# Side chains at an antibody–transposase interface

An antibody approaching this site on a Bacteroidota transposase has to accommodate two kinds of chemistry. Across two helical stretches and a short loop, hydrophobic side chains that favor burial lie among charged ones that need water or a polar partner.

Target sequence: MLEYAKTILLKVSFDRILFEKELRKALRTLVPAELSELKAWCYQQFSKLYRRILNRVFTQSTVVA

Starting antibody Fv: VH: QVQLVQSGAEVKKPGSSVKVSCKASGGTFSNGVVSWVRQAPGQGLEWMGWIVSSIGFANYAQKFQGRVIITADESSNTAYMELNSLKSEDTAVYYCAKRLDYDEDDYSYSNGLLLAIWGQGTMVTVSS VL: DIVLTQTPLSLPVSLGDQASISCRSSQSLLNDDGNNLLHWYLQKPGQSPKLLIYKASNRASGVPDRFSGSGSGTDFTLKISRVEAEDLGVYFCSQTVQKPRLTFGAGTKLELK

The two are predicted to dock like this:
Amino acid sequence: MLEYAKTILLKVSFDRILFEKELRKALRTLVPAELSELKAWCYQQFSKLYRRILNRVFTQSTVVA
Amino acid sequence: QVQLVQSGAEVKKPGSSVKVSCKASGGTFSNGVVSWVRQAPGQGLEWMGWIVSSIGFANYAQKFQGRVIITADESSNTAYMELNSLKSEDTAVYYCAKRLDYDEDDYSYSNGLLLAIWGQGTMVTVSS
Amino acid sequence: DIVLTQTPLSLPVSLGDQASISCRSSQSLLNDDGNNLLHWYLQKPGQSPKLLIYKASNRASGVPDRFSGSGSGTDFTLKISRVEAEDLGVYFCSQTVQKPRLTFGAGTKLELK
């Protein structure tokens, strides 16, 4: 599930609306350990491109952990 | 306003390779998706692929898969398209194009593959 | 793959005429957010293509209001209320709904009679 989520996020990285949709879907489907790794990987990969989206989405998800 | 400036015309032999450059001036590629489109003489537009410049992820049209390599050098604000194993039917003008820069939260122009800004084109002639 | 069919392929006009160009899609271009991801480009003779209309009906910056786009789903129209000499060239429709692909129509050449 985690590697599939990473693959999907790369494939949709061209479109910020689609990227945010797929990121939120991943948060609903991954277990807490996978979410921690996904968060770190997303900031490494997309922080120049989608910093505001990452901040918004992962701040909203802190209650889930 | 960002402008895209491409490398000069090239004349190539069949079986060789060409690498066309596309440099952004007046801005950066930092939130850019750069697409490559070609146009054979008297013909329509044909999409070749795109790259998300900040992460280096590229996607290619099936027709060109295995022959095209699209790269970006964020530090020089330059994208590249390399086409290998050239054939006479690859004779075309090659364009780079990108979307407008936008605020991350502004959806008015946000379409990941919208080709708002075009380079001047690079003629590649493949002849034996 | 989505096929875009433009009609007519050639449109002879006199200056001052109204012009109408059709783009028909083999599949709906309506995305999940309710936007029609159909775009129009103009390529003037000897120039690069230039964005004219995005999301079916929105004029790009600097595009005169005599250009209008309409349509939804599979049928789209570009209208020019009064053709001027600077409007001559080839008009392409394009879709961006089929991720990760872009496709173009074959083009419609707007030319003087």

Every structure and binding outcome here is computed rather than measured. Numbering is sequential along each chain. Antibody residues are marked VH or VL, and unmarked residues belong to the target.

At the start, Phe14 in the target's loop is surrounded by VH Val33, Trp50, Val52 and Leu113 and by VL Lys99. CDR-H2 reaches Leu10, Lys11 and Phe46, while acidic antibody residues pair with Lys21, Lys48, Arg52 and Arg56. Each trial modifies the best design so far and is compared with it.

## Trial 1: VH N31D, Y107D and N111S

VH Asn31 grazes Leu49, VH Tyr107 rests against Arg16 and Ile17, and VH Asn111 has no stable contact. By the model, the variant is about as likely to bind, so the starting design stays. VH Asp107 only brushes Arg16, suggesting that the ring's packing is dispensable.

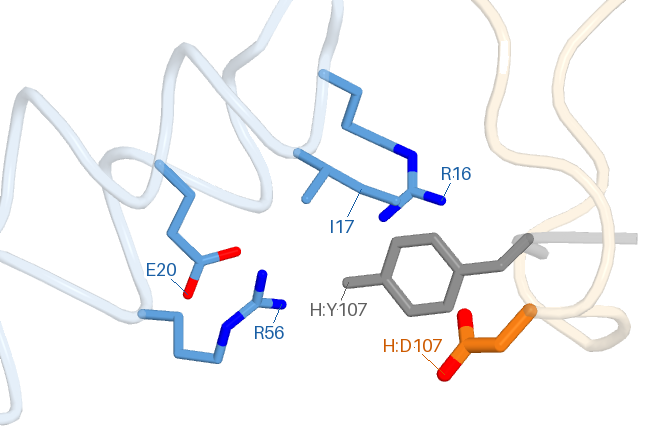
VH Y107D near Arg16 and Ile17, with the old side chain gray, the new one orange and target residues blue. Throughout, dashed lines are the polar contacts of just the one model drawn; the description keeps to bonds found in a majority of the models.

## Trial 2: VH N31I, V33Q and Y107Q

VH Val33 touches Phe14, VH Asn31 skims Leu49, and VH Tyr107 lies against Arg16 and Ile17. The model finds this variant far less likely to bind, and it is dropped. No reliable pose emerges. Positions 31 and 107 have already tolerated change, so the longer glutamine at VH 33 is a suspect.

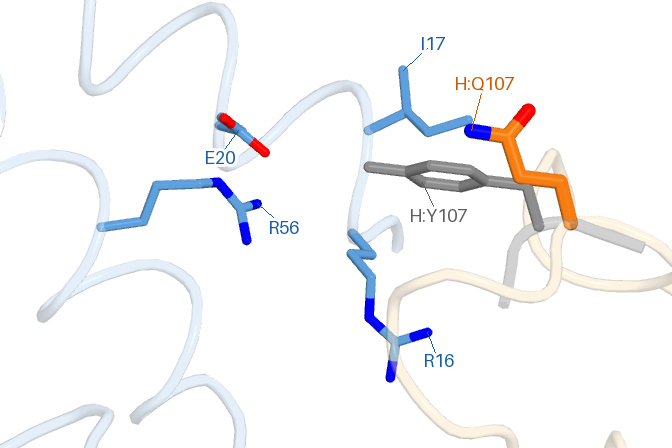
VH Y107Q with Arg16, Ile17, Glu20 and Arg56.

## Trial 3: VH V33Y and D106E, VL D33E

VH Val33 contacts Phe14, VH Asp106 makes a backbone hydrogen bond to Arg16, and VL Asp33 pairs with Lys21. Binding becomes less likely by the model, and nothing is kept. The pose is uncertain, but both acidic substitutions preserve charge, whereas tyrosine adds bulk that could crowd Phe14.

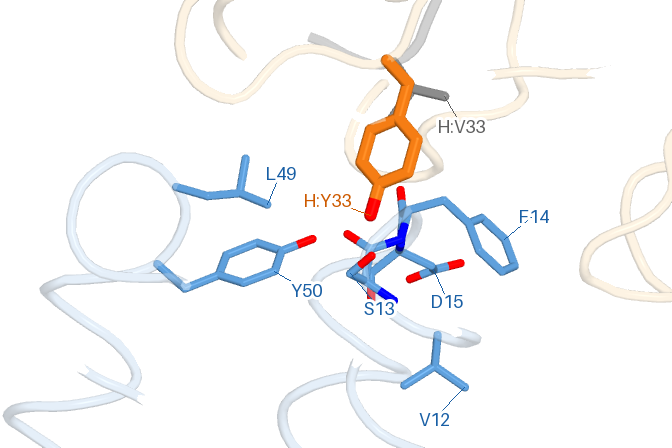
VH V33Y near Ser13, Phe14 and Asp15, with the variant laid onto the earlier design's pose.

## Trial 4: VH F57S, Y102R and D105Y

VH Phe57 covers Leu10 and Lys11, VH Tyr102 meets Arg16, and VH Asp105 forms salt bridges with Arg52 and Arg56. This set is rejected as much less likely to bind in the model, which cannot place it reliably. Lost packing, lost charge pairs and a new positive charge near Arg16 could all contribute.

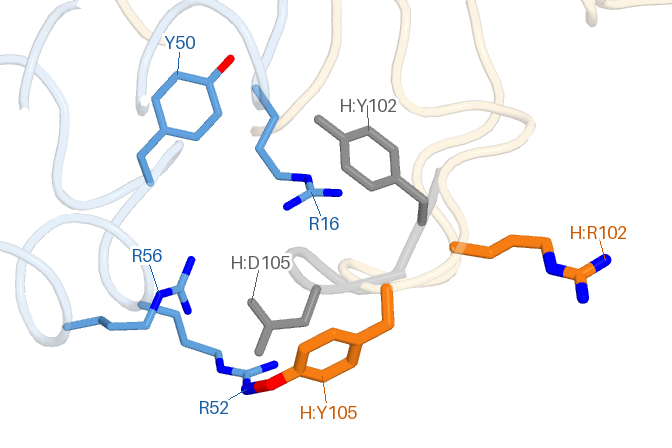
VH D105Y and Y102R with Arg16, Tyr50, Arg52 and Arg56.

## Trial 5: VH E104P and D105N, VL D33K

VH Glu104 contacts Arg16, Tyr50 and Arg52, VH Asp105 pairs with Arg52 and Arg56, and VL Asp33 with Lys21. The model rates the variant less likely to bind, leaving the starting design in place. Neither new VH residue holds a contact, and VL Lys33 merely grazes Ile17. Removing three negative charges and adding a positive one probably suits this basic surface poorly.

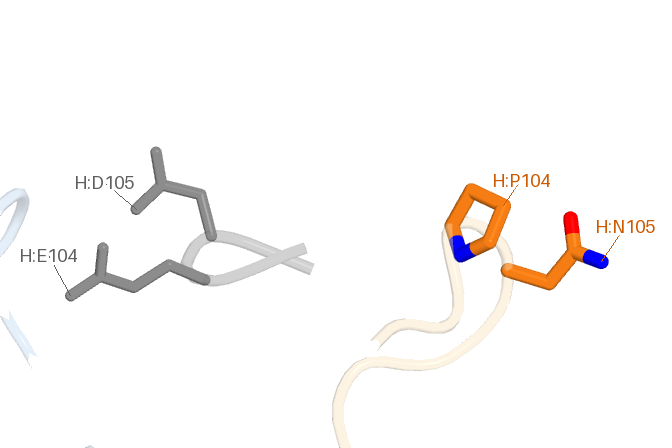
VH E104P and D105N, with the old binder laid onto the new pose and no target residue close enough to draw.

## Trial 6: VH N31L, W50V and D103E

VH Asn31 brushes Leu49, VH Trp50 contacts Phe14, and VH Asp103 bonds to Arg16 and Arg52. The modelled likelihood of binding hardly moves, and the set is not adopted. VH Val50 still reaches Phe14, while VH Glu103 only skims Arg52. Neither the large ring nor that particular salt bridge appears essential.

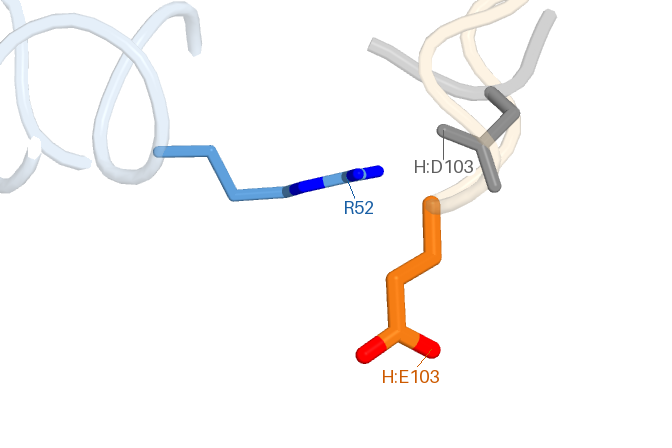
VH D103E beside Arg52.

## Trial 7: VH Y107D and S110T, VL K99Y

VH Tyr107 lies against Arg16 and Ile17, VH Ser110 hydrogen-bonds to Arg16, and VL Lys99 touches Phe14 and Leu18. By the model, this variant is more likely to bind, and it becomes the best design so far.

VL Tyr99 retains both contacts and adds Val12. VH Asp107 and Thr110 touch only lightly, while VH Gly112 gains a backbone hydrogen bond to Asp15. An aromatic ring plausibly covers this hydrophobic patch better than lysine, although its contribution is not isolated.

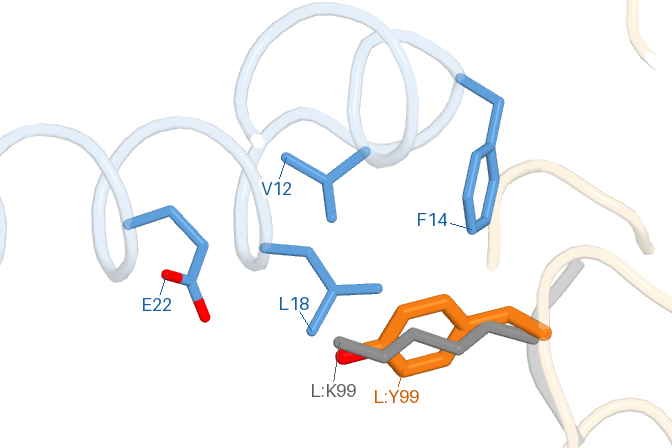
VL K99Y with Val12, Phe14, Leu18 and Glu22.

## Trial 8: VH V52L, S54F and F57N

In CDR-H2, VH Val52 meets Ser13 and Phe14, VH Ser54 grazes Leu49, and VH Phe57 covers Leu10 and Lys11. The result is far less likely to bind by the model and is discarded. With no dependable pose, crowding at two positions and lost packing at the third remain only possibilities.

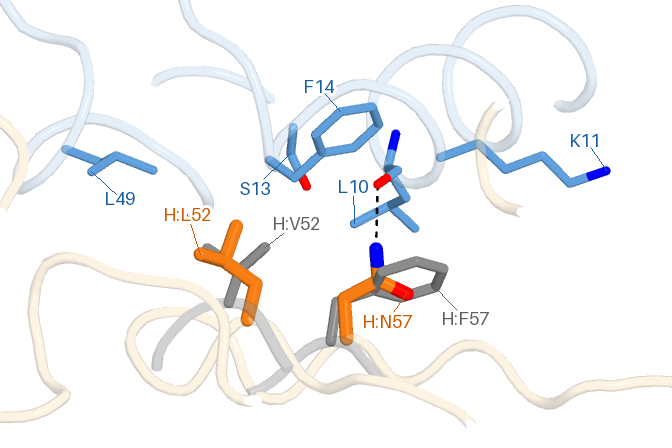
VH V52L and F57N near Leu10, Lys11, Ser13 and Phe14.

## Trial 9: VH F57S

This single substitution removes the ring lying against Leu10 and Lys11. The model judges the variant less likely to bind, so VH Phe57 stays. Serine makes only glancing contact with Leu10 and Ser13, and is probably too small and polar to replace the ring's hydrophobic surface.

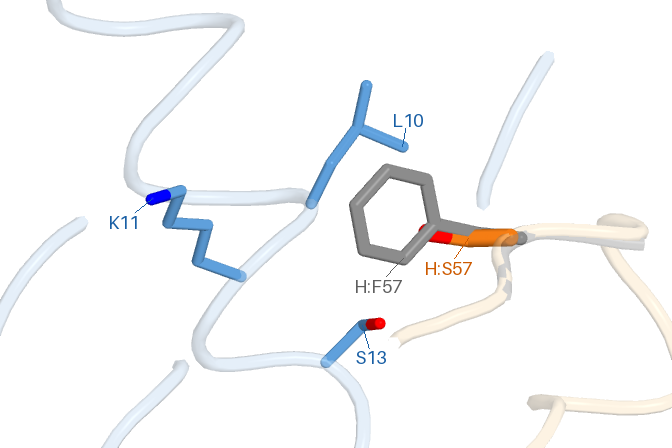
VH F57S with Leu10, Lys11 and Ser13.

## Trial 10: VH I55M, D105E and L113Q

VH Ile55 contacts Phe46, VH Asp105 pairs with Arg52, and VH Leu113 borders Phe14. Modelled binding becomes much less likely, and none is retained. The pose is unresolved. Glutamine may bring an unsatisfied polar group against Phe14, though the flexible methionine could also fit poorly.

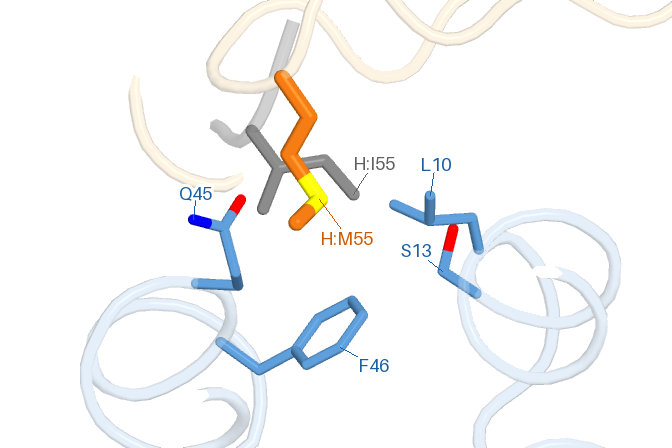
VH I55M near Leu10, Gln45 and Phe46.

## Trial 11: VH F57L and L113Q, VL Y99I

VH Phe57 covers Leu10 and Lys11, VH Leu113 touches Phe14, and VL Tyr99 spans Val12, Phe14 and Leu18. The model makes this combination far less likely to bind, and it is set aside. No convincing pose is found, perhaps because two rings disappear while Phe14 gains a polar neighbor.

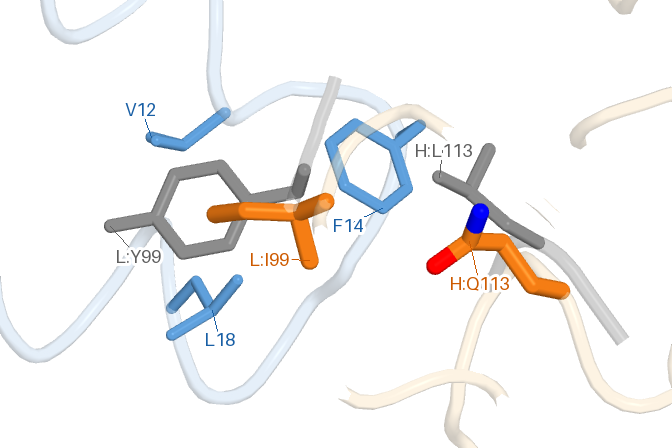
VL Y99I and VH L113Q with Val12, Phe14 and Leu18.

## Trial 12: VH F57L, Y109H and L113N

VH Phe57 rests on Leu10 and Lys11, VH Tyr109 skims Ile17, and VH Leu113 meets Phe14. Far less likely to bind by the model, the variant is not kept. It has no reliable pose either. As in trial 11, leucine at VH 57 accompanies an amide at VH 113, so their effects cannot be separated.

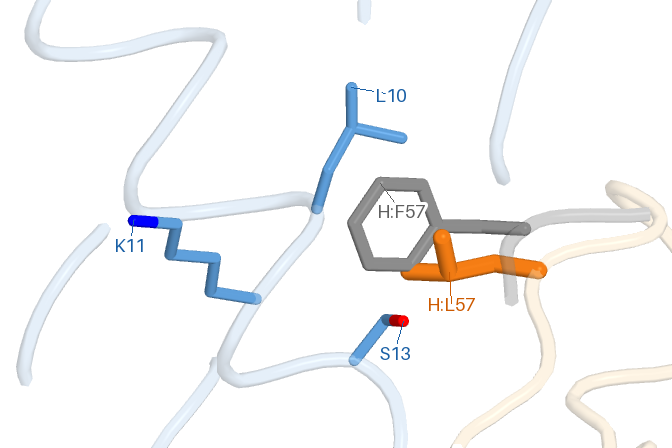
VH F57L beside Leu10, Lys11 and Ser13.

## Trial 13: VH V33M, F57W and R99W

VH Val33 touches Phe14, VH Phe57 contacts Leu10 and Lys11, and VH Arg99 began with a hydrogen bond to the Phe14 backbone. The predicted likelihood of binding falls sharply, so the trial 7 design remains. The model settles on no clear pose. All three replacements are bulkier and may overfill the interface.

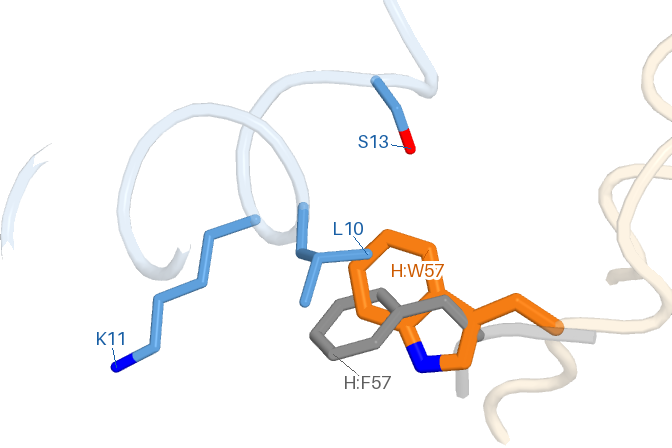
VH F57W with Leu10, Lys11 and Ser13.

## Trial 14: VH V33A, VL A60F and P100A

VH Val33 contacts Phe14, while VL Ala60 and Pro100 have no consistent target partner. The model finds the variant more likely to bind, and all three substitutions carry forward.

VH Ala33 still touches Phe14, and VL Ala100 now reaches it too. VL Tyr99 loses Leu18, and VL Phe60 makes no stable contact. Smaller neighbors may let Phe14 settle more comfortably, consistent with the results for larger residues at VH 33, but no substitution can be credited alone.

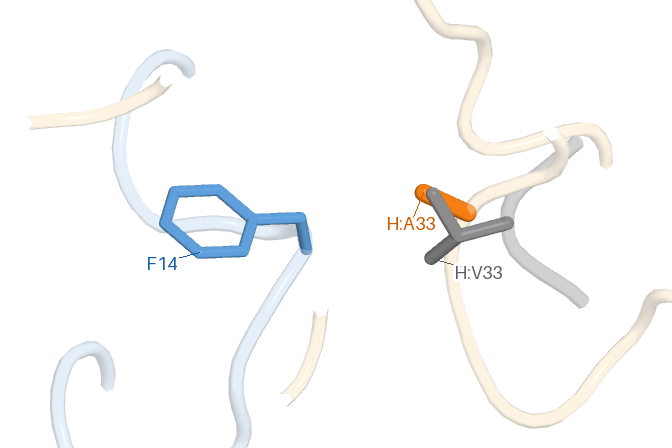
VH V33A beside Phe14.

## Trial 15: VH R99I

In the best design so far, VH Arg99 no longer holds a stable target contact. With isoleucine, the design is more likely to bind by the model, and the substitution is kept.

VH Ile99 lies against Phe14. VH Tyr102 also gains Ile17, and VH Thr110 hydrogen-bonds to Asp15 and contacts Leu18. A compact hydrophobic residue probably suits the ring's surroundings better than a long, charged one, and may help position CDR-H3.

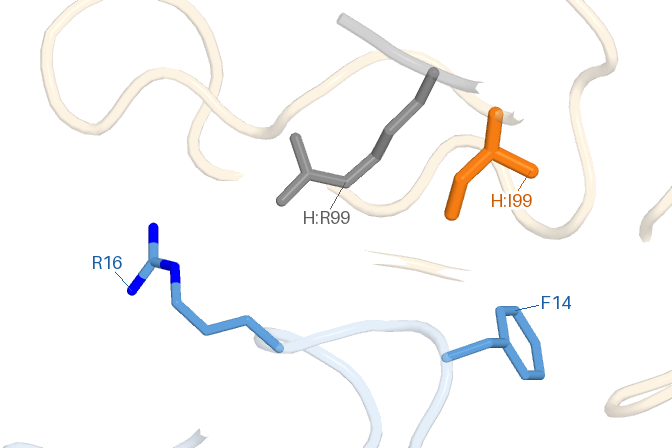
VH R99I with Phe14 and Arg16.

## Trial 16: VH I55A

VH Ile55 now spans Phe46 and Leu49. Shortening it makes binding far less likely in the model, so isoleucine stays.

VH Ala55 keeps Phe46 and makes a backbone hydrogen bond to Gln45, but loses Leu49. The contacts just gained by VH Tyr102 and Thr110 vanish, and a new salt bridge from VH Asp107 to Arg16 does not make up the loss. Isoleucine's bulk apparently helps seat the whole interface.

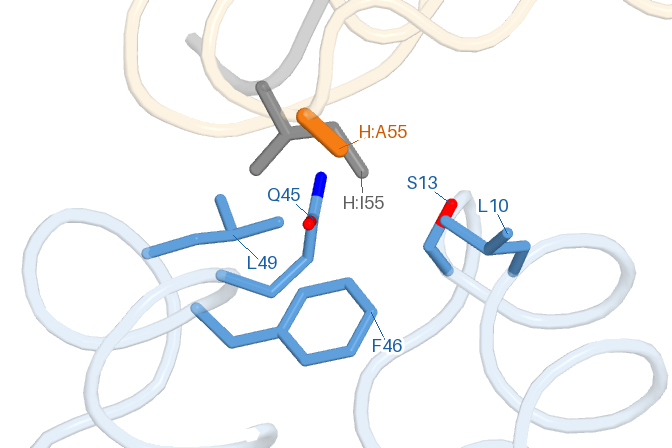
VH I55A near Gln45, Phe46 and Leu49.

## Trial 17: VH N31D, S108D and L113I

VH Asn31 grazes Leu49, VH Ser108 brushes Ile17, and VH Leu113 contacts Phe14. By the model, the variant is much less likely to bind, and it is rejected.

VH Ile113 still touches Phe14, VH Asp108 has no stable contact, and VH Glu104 gains a salt bridge to Arg52. However, VH Tyr102 and Thr110 again lose their recently gained contacts. Added charge or altered branching may shift CDR-H3, though the contacts do not reveal which.

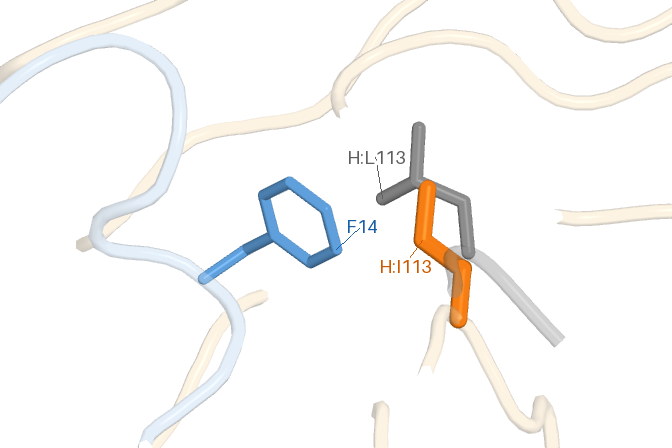
VH L113I beside Phe14.

## The resulting design

The best design overall comes from trial 15 and carries VH V33A, R99I, Y107D and S110T with VL A60F, K99Y and P100A. By the model, it is far more likely to bind than the starting antibody, although its predicted interface is only moderately confident.

Final sequence: VH: QVQLVQSGAEVKKPGSSVKVSCKASGGTFSNGAVSWVRQAPGQGLEWMGWIVSSIGFANYAQKFQGRVIITADESSNTAYMELNSLKSEDTAVYYCAKILDYDEDDDSYTNGLLLAIWGQGTMVTVSS VL: DIVLTQTPLSLPVSLGDQASISCRSSQSLLNDDGNNLLHWYLQKPGQSPKLLIYKASNRFSGVPDRFSGSGSGTDFTLKISRVEAEDLGVYFCSQTVQYARLTFGAGTKLELK

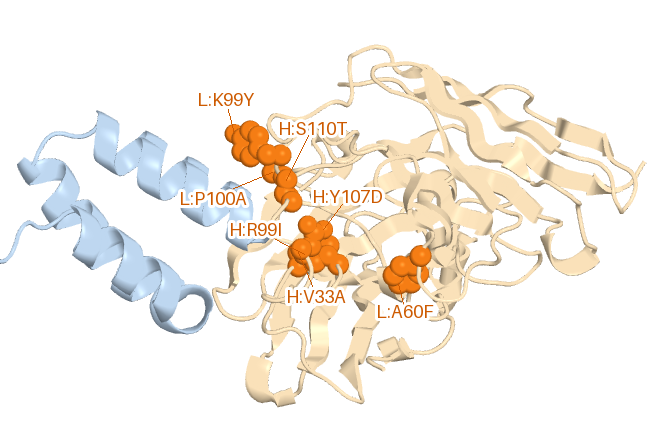
The final complex, with the target pale blue, the binder pale orange and side chains that differ from the start as orange spheres.

## What this target wants from a binder

The predictions favor a close-fitting hydrophobic pocket around Phe14, lined by VH Ala33, Trp50, Val52, Ile99 and Leu113. They favor a small residue at VH 33 and a compact nonpolar one at VH 99, while VH 50 appears more tolerant.

Around that pocket, they favor isoleucine at VH 55 against Phe46 and Leu49, phenylalanine at VH 57 against Leu10, and tyrosine at VL 99 against Val12 and Leu18. VH Tyr102 covers Arg16 and Ile17, VH Thr110 supplies a hydroxyl for Asp15, and VH Glu74 and VL Asp33 pair with Lys48 and Lys21.

The clearest predicted penalties, each shown by a single substitution, come from shrinking VH 55 or 57. Evidence from combined substitutions also argues against crowding Phe14, replacing VH Leu113 or stripping several acidic residues from the loops that face this basic surface.